# A nanobody against a Desulfobulbus single-stranded DNA-binding protein

The target, a single-stranded DNA-binding protein from Desulfobulbus: MKDQNEVRLTGTTDKTRRIATKTGAPMAEVILTVRQDRFRITAFGNVAEHLLARANAGDRLSVTGSLSVSSWKDESTGEWRNSFAVQAWGVELHGEKVSYERKQQAPPVKSGRRNEGYTAGPNDPF

The starting nanobody (VHH): QVQLVESGGGLVQAEGSLRLSCLVSGDVYSFDEMGWYRQAPGKQREFVARIDMNDRIGYADSVRGRFTISKDNSKKTLYLQMGSLQPEDTAVYYCRLIYYGEYWGQGTQVTVSS

Folding the sequences together gives this model.
């Protein structure tokens, strides 16, 4: 049995934001409200571009993606902290489905085993 | 650039009240947490209150029941309503934002006289 990490959410968006990454590739960020809970959604590549171009605050958005975890050491307490986001590889907005296209990110030069849900520490969005 | 600017500090008599504000500037529309911390002369900075993205709130035991944290998303402002102030509450109060790391304000002085 292979590891599984899949999240499906449908809710109402806030404003989509463009986040610059260290590599220069754009990331989109949006908060999705599902009932009364708020979830951070991140997207890259063509999915990010689609959200940035088409999504408006108040839109209904369906997301398929994986749960990502970022960890850092809290400066004030010295304790490790976690935050969570859904990294979207599929969205449905205005009746249109868009899925992540791997070729929009440079393929790895060598196959490496990296935790795709791990992000950089504090003050480093990627 | 993300910046935090505290205001509302000052001199107040014991048993008095103050409301601190922290204005968040820059493109911040989500966050993991915001909070208030304080540092008295000669002491380490200590936690006062926090609120997360889902409005879960926590307080230090020393302020619970006397202080209230709140936010106004439309004004991008975090508040700390401080009541029943005592001389031991004298400190510089700092706003902290957790959003792809940590950001701190420059602080606002609160002085409580007997």
């Amino acid at each position: 049995m292979k590891d599984q990490n899949e999240v499906r959410l449908t809710g109402t968006t806030d404003k989509t934001r463009r986040i610059a990454t260290k590599t220069g590739a754009p990331m989109a960020e949006v908060i999705l409200t599902v009932r009364q809970d708020r979830f951070r959604i991140t997207a890259f590549g063509n999915v990010a571009e689609h959200l940035l171009a088409r999504a408006n605050a108040g839109d209904r958005l369906s997301v398929t993606g994986s749960l990502s975890v970022s960890s850092w050491k809290d400066e004030s307490t010295g304790e490790w902290r976690n935050s969570f986001a859904v990294q979207a590889w599929g969205v449905e907005l205005h009746g249109e489905k868009v899925s992540y296209e791997r070729k929009q990110q440079a393929p790895p030069v060598k196959s490496g085993r990296r935790n795709e849900g791990y992000t950089a520490g504090p003050n480093d969005p990627f | 650039q993300v910046q935090l600017v505290e205001s509302g500090g000052g001199l107040v008599q014991a048993e008095g009240s103050l409301r601190l504000s922290c204005l968040v500037s820059g493109d911040v529309y989500s966050f993991d947490e915001m909070g208030w911390y304080r540092q008295a002369p000669g002491k380490q900075r200590e936690f006062v209150a926090r609120i997360d993205m889902n409005d879960r709130i926590g307080y230090a035991d020393s302020v619970r029941g006397r202080f209230t944290i709140s936010k106004d998303n439309s004004k991008k402002t975090l508040y700390l309503q401080m009541g029943s102030l005592q001389p031991e509450d004298t400190a510089v109060y700092y706003c902290r934002l957790i959003y792809y790391g940590e950001y701190w304000g420059q602080g606002t002085q609160v002085t409580v006289s007997s």

The site lay mainly on the target's strands, where charged and nonpolar side chains intermingled. The binder's CDR1 loop faced target R17, E29, I31 and R40, and CDR2 met target R38. CDR3 reached from target M27 and E29 to W72, D74 and E75, with framework residues alongside. Residues are numbered sequentially along each chain, not by an antibody scheme.

All structures and binding effects described here were computed, and none was measured. Each variant was made from and compared with the template, the best design up to that point.

## CDR1 and CDR3 around target E29

The variant Y29H/S30P/D32S/Y100N was far less likely to bind, by the model. In the template, binder Y29 had rested on target R17, binder D32 had formed a salt bridge with target R40, and binder S30 and Y100 had hydrogen-bonded to target E29. The variant could not be placed reliably, and no single mutation could be blamed.

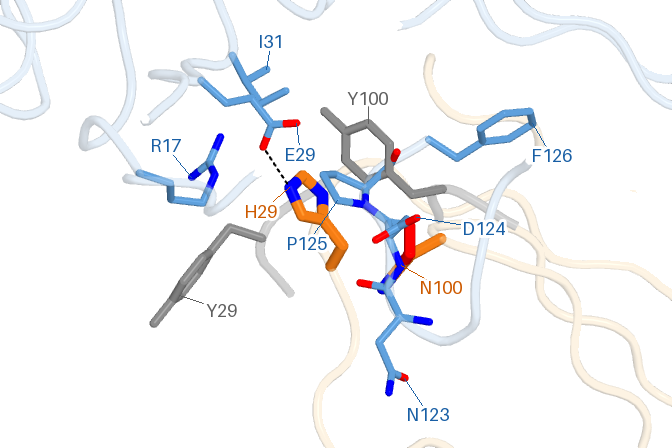
Y100N and Y29H near target R17, E29 and P125, with old side chains in gray, new ones in orange and target residues in blue. Dashes in these pictures mark polar contacts in a single prediction; only those that persist from model to model count as bonds in the text.

With Y100F alone, predicted binding was weaker. The phenylalanine stayed against target M27 and touched R40 instead of P125, but could not hydrogen-bond to E29. Binder E102 also lost its bond to the backbone of target E75. The tyrosine hydroxyl, a good partner for a carboxylate, appeared to matter.

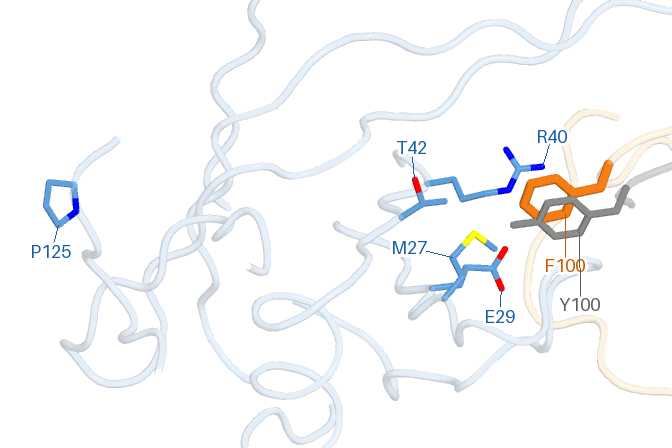
Y100F among target M27, E29, R40 and P125.

S30D, in CDR1, came out behind in the prediction. The aspartate gained a salt bridge with target R17 and a backbone hydrogen bond to R40, but gave up the serine's bond to E29. It also brought negative charge close to target D14 and E29, which probably outweighed the gains.

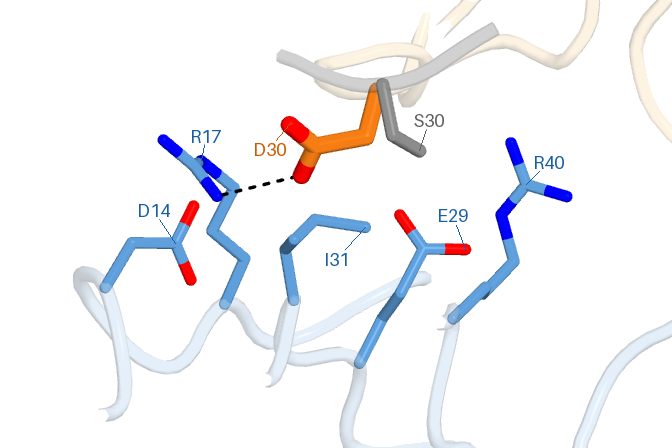
S30D with target D14, R17, E29 and R40.

The modelled interaction got stronger with Y29G/S30Y/D55N/G101W, which became the template. In a shifted pose, binder G29 only grazed target R17, while binder Y30 lay across target R17, E29, V30 and I31. The tyrosine hydrogen-bonded to the backbone of target K15, and its own backbone bonded to E29 and R40.

In CDR3, W101 reached target W72 and R114, where glycine had made no lasting contact; a broad indole suits both aromatic and arginine neighbours. In CDR2, D55N removed a salt bridge with target R38. This variant alone could not show which mutation brought the gain.

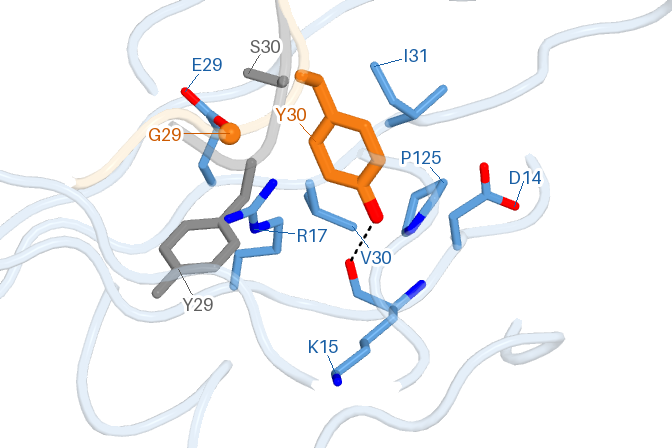
S30Y and Y29G near target K15, R17, E29 and I31, with the old binder laid onto the new pose.

## The N-terminal side of CDR1

D27P came out ahead in the prediction and was carried forward into the template. The aspartate had only brushed target A20, whereas the proline settled against Y118 in the target's C-terminal tail. Proline rings pair well with aromatic faces and restrict the backbone, and either property may have helped.

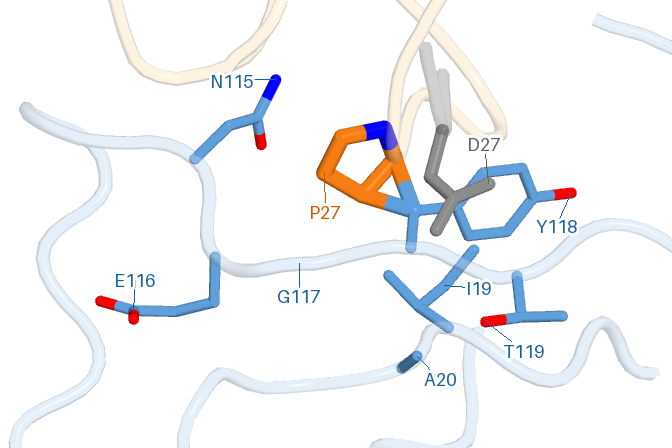
D27P beside target A20 and Y118.

Next door, G26M made predicted binding weaker. The glycine had had no stable partner, and the methionine merely skimmed target I19, A20 and F126. The pose moved: CDR3 gained some packing, but binder Y30 lost its hydrogen bonds to target K15 and R17 and its packing on E29. The added bulk seemed to disturb CDR1 for little return.

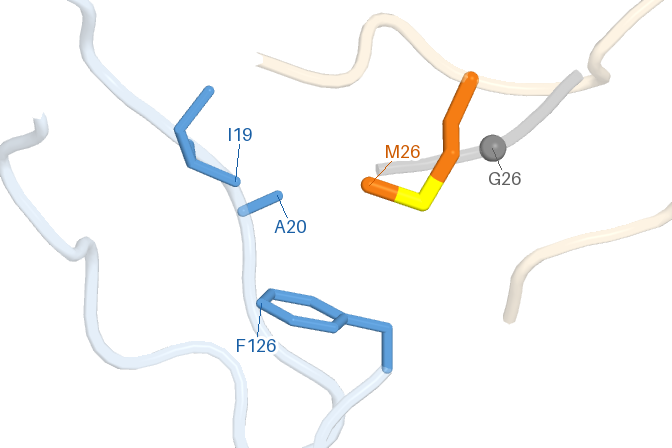
G26M near target I19, A20 and F126.

G29Y, which restored the starting residue, fell far behind in the prediction. In this template the glycine's backbone hydrogen-bonded to target R17. The tyrosine instead leaned on target K15 and R17, the pose shifted, and binder Y30 lost its hold on both. Glycine probably gave the loop the room or flexibility to lie close to the strand, at least with a tyrosine beside it.

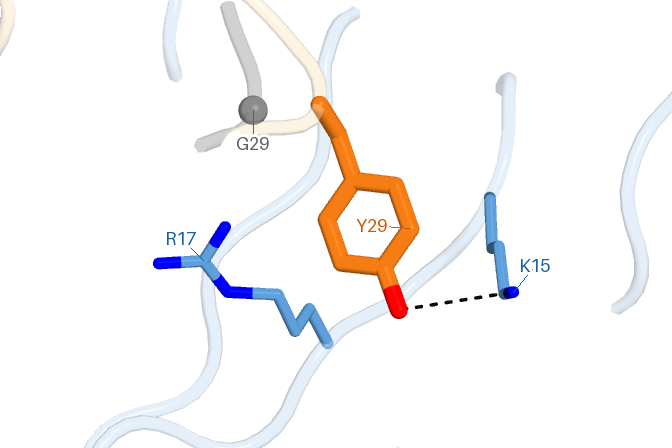
G29Y with target K15 and R17, the old binder laid onto the new pose.

## CDR3 and the target's W72–E75 stretch

For G26Q/N54R/R96F/Y99M, the modelled interaction got much weaker. In the template, binder N54 had hydrogen-bonded to target R38, binder R96 had paired with target D74, and binder Y99 had bonded to target E29. No dependable pose emerged. Removing those partners and setting an arginine near target R38 were plausible costs, but could not be separated.

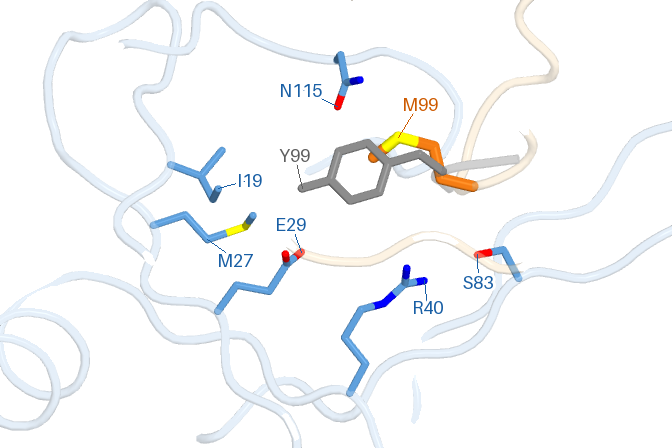
Y99M near target M27, E29 and R40, with the variant laid onto the template's pose.

E102L left the nanobody much less likely to bind, by the model. Although close to the like charges of target D74 and E75, the glutamate had hydrogen-bonded to W72 and to the backbone of E75. Leucine still touched W72 and D74 but made neither bond, suggesting that nonpolar contact was not enough here.

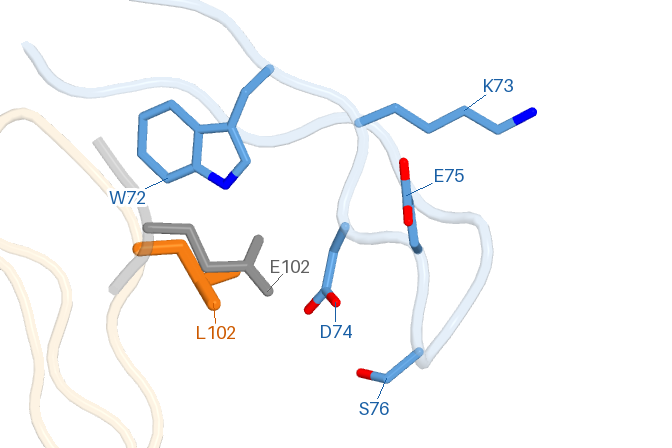
E102L against target W72, D74 and E75.

Predicted binding was also far weaker with E102N, a polar, neutral replacement. The asparagine held no persistent contact, the pose changed, and binder Y30 came away from target K15 and R17. Together, the two replacements suggested that glutamate's reach and hydrogen bonding were worth more than relief from charge repulsion.

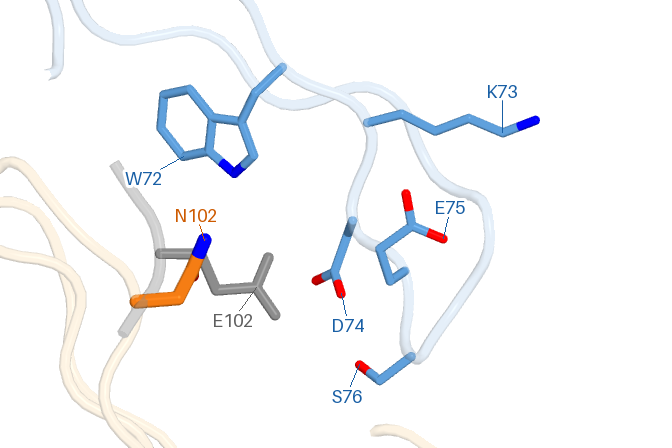
E102N alongside target W72, D74 and E75.

## The E29–R40 surface and the target's tail

With D32G in CDR1, the variant came out far behind in the prediction. The aspartate had made a salt bridge with target R40 and a hydrogen bond to S83. Glycine has no side chain to offer either residue, and the model found no convincing placement, consistent with D32 serving as an anchor.

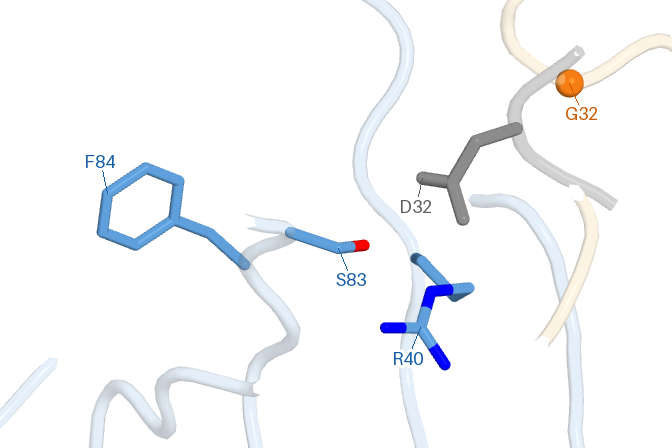
D32G near target R40 and S83.

Y99V, in CDR3, made the modelled interaction much weaker. The tyrosine had both lain against target E29 and hydrogen-bonded to it. The variant's pose was uncertain, but valine, short and without a hydroxyl, was unlikely to fill either role.

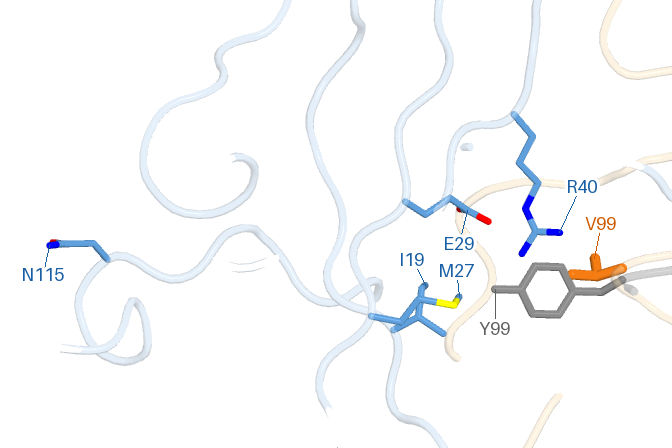
Y99V with target M27, E29 and R40.

By the model, P27A/F31W/M53E/Y100R was far less likely to bind. Binder P27, F31 and M53 had rested on target Y118, F126 and I31, respectively, while binder Y100 had hydrogen-bonded to target E29 and R40. Several contacts were thus altered at once, and without a trustworthy pose the loss could not be traced to any one.

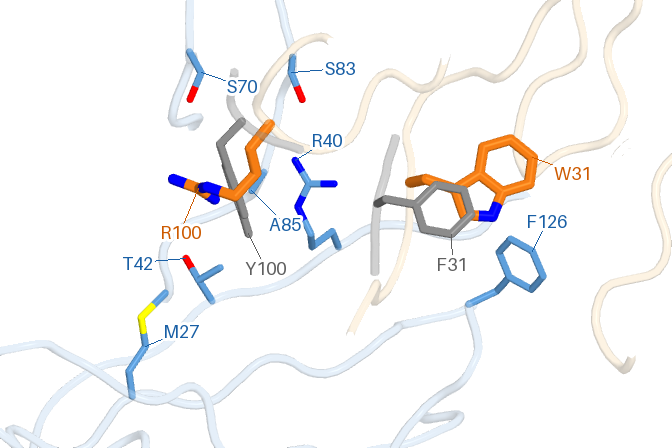
Y100R and F31W among target R40, S70, A85 and F126.

P27V/D32T/N54D/Y99M likewise gave much weaker predicted binding. It replaced the proline against target Y118, the aspartate paired with target R40, and the hydrogen-bond partners of target R38 and E29. Its own contacts could not be established. The single mutations at binder positions 32 and 99 made those sites suspects, although they had tested different replacements.

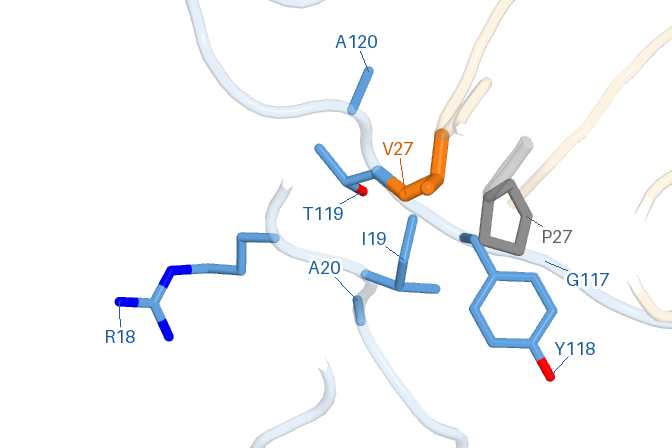
P27V near target I19, A20 and Y118.

The reversion Y30S left predicted binding about the same, and the template kept Y30. Serine lost much of the ring's packing and the bond to target K15. It still touched target I31, hydrogen-bonded to R17 and kept the backbone bonds to E29 and R40. Backbone placement therefore seemed more important here than the aromatic ring.

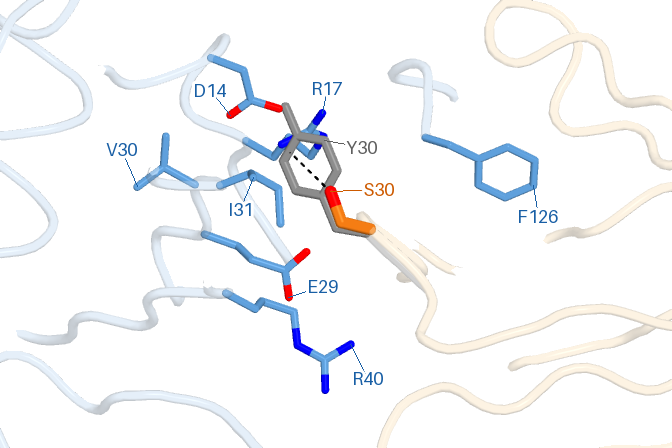
Y30S with target R17, E29, I31 and R40.

Y100W came out behind in the prediction. Like the tyrosine, the tryptophan lay against target R40 and A85 and kept a backbone bond to S70, but the hydrogen bonds to E29, R40 and S83 disappeared. As with phenylalanine, an aromatic ring without the hydroxyl appeared insufficient.

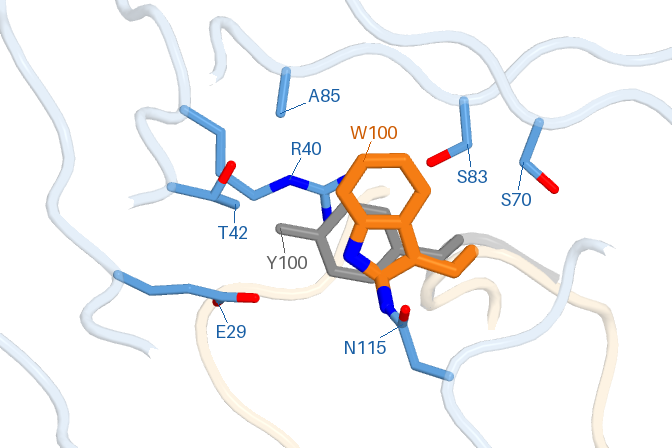
Y100W among target E29, R40, S70, S83 and A85.

## The interface as a whole

The best design carried D27P/Y29G/S30Y/D55N/G101W. It came out far ahead of the starting nanobody in the prediction, and its interface was modelled with moderate confidence.

Its sequence: QVQLVESGGGLVQAEGSLRLSCLVSGPVGYFDEMGWYRQAPGKQREFVARIDMNNRIGYADSVRGRFTISKDNSKKTLYLQMGSLQPEDTAVYYCRLIYYWEYWGQGTQVTVSS

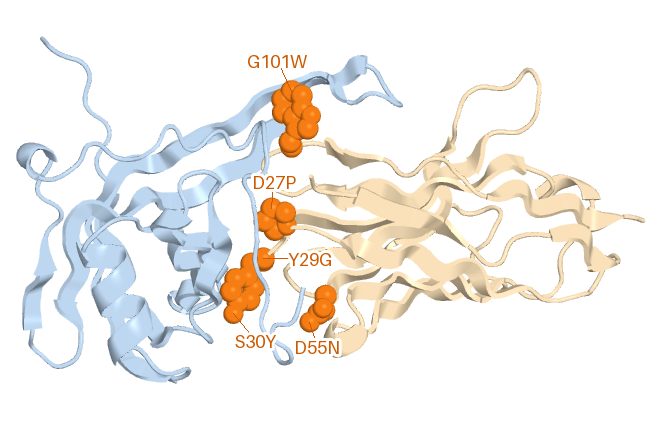
The final complex, with the target in pale blue, the binder in pale orange and side chains that differ from the start as orange spheres.

The predictions favored a binder with well-matched polar partners for the target's strands: aspartate at position 32 for target R40, tyrosines at 99 and 100 for target E29, and glutamate at 102 for target W72 and the E75 backbone. In CDR1 they favored glycine at 26 and 29 and proline at 27, against target Y118, while position 30 accepted tyrosine or serine. Tryptophan at 101 lay against target W72 and R113 in the best design, but neither it nor binder N55 was tested alone.

The predictions disfavored bulk at binder positions 26 and 29, negative charge at 30, and loss of the hydrogen-bonding groups at 32, 99 and 100. They also favored keeping binder E102 over leucine or asparagine, despite its acidic neighbours on the target.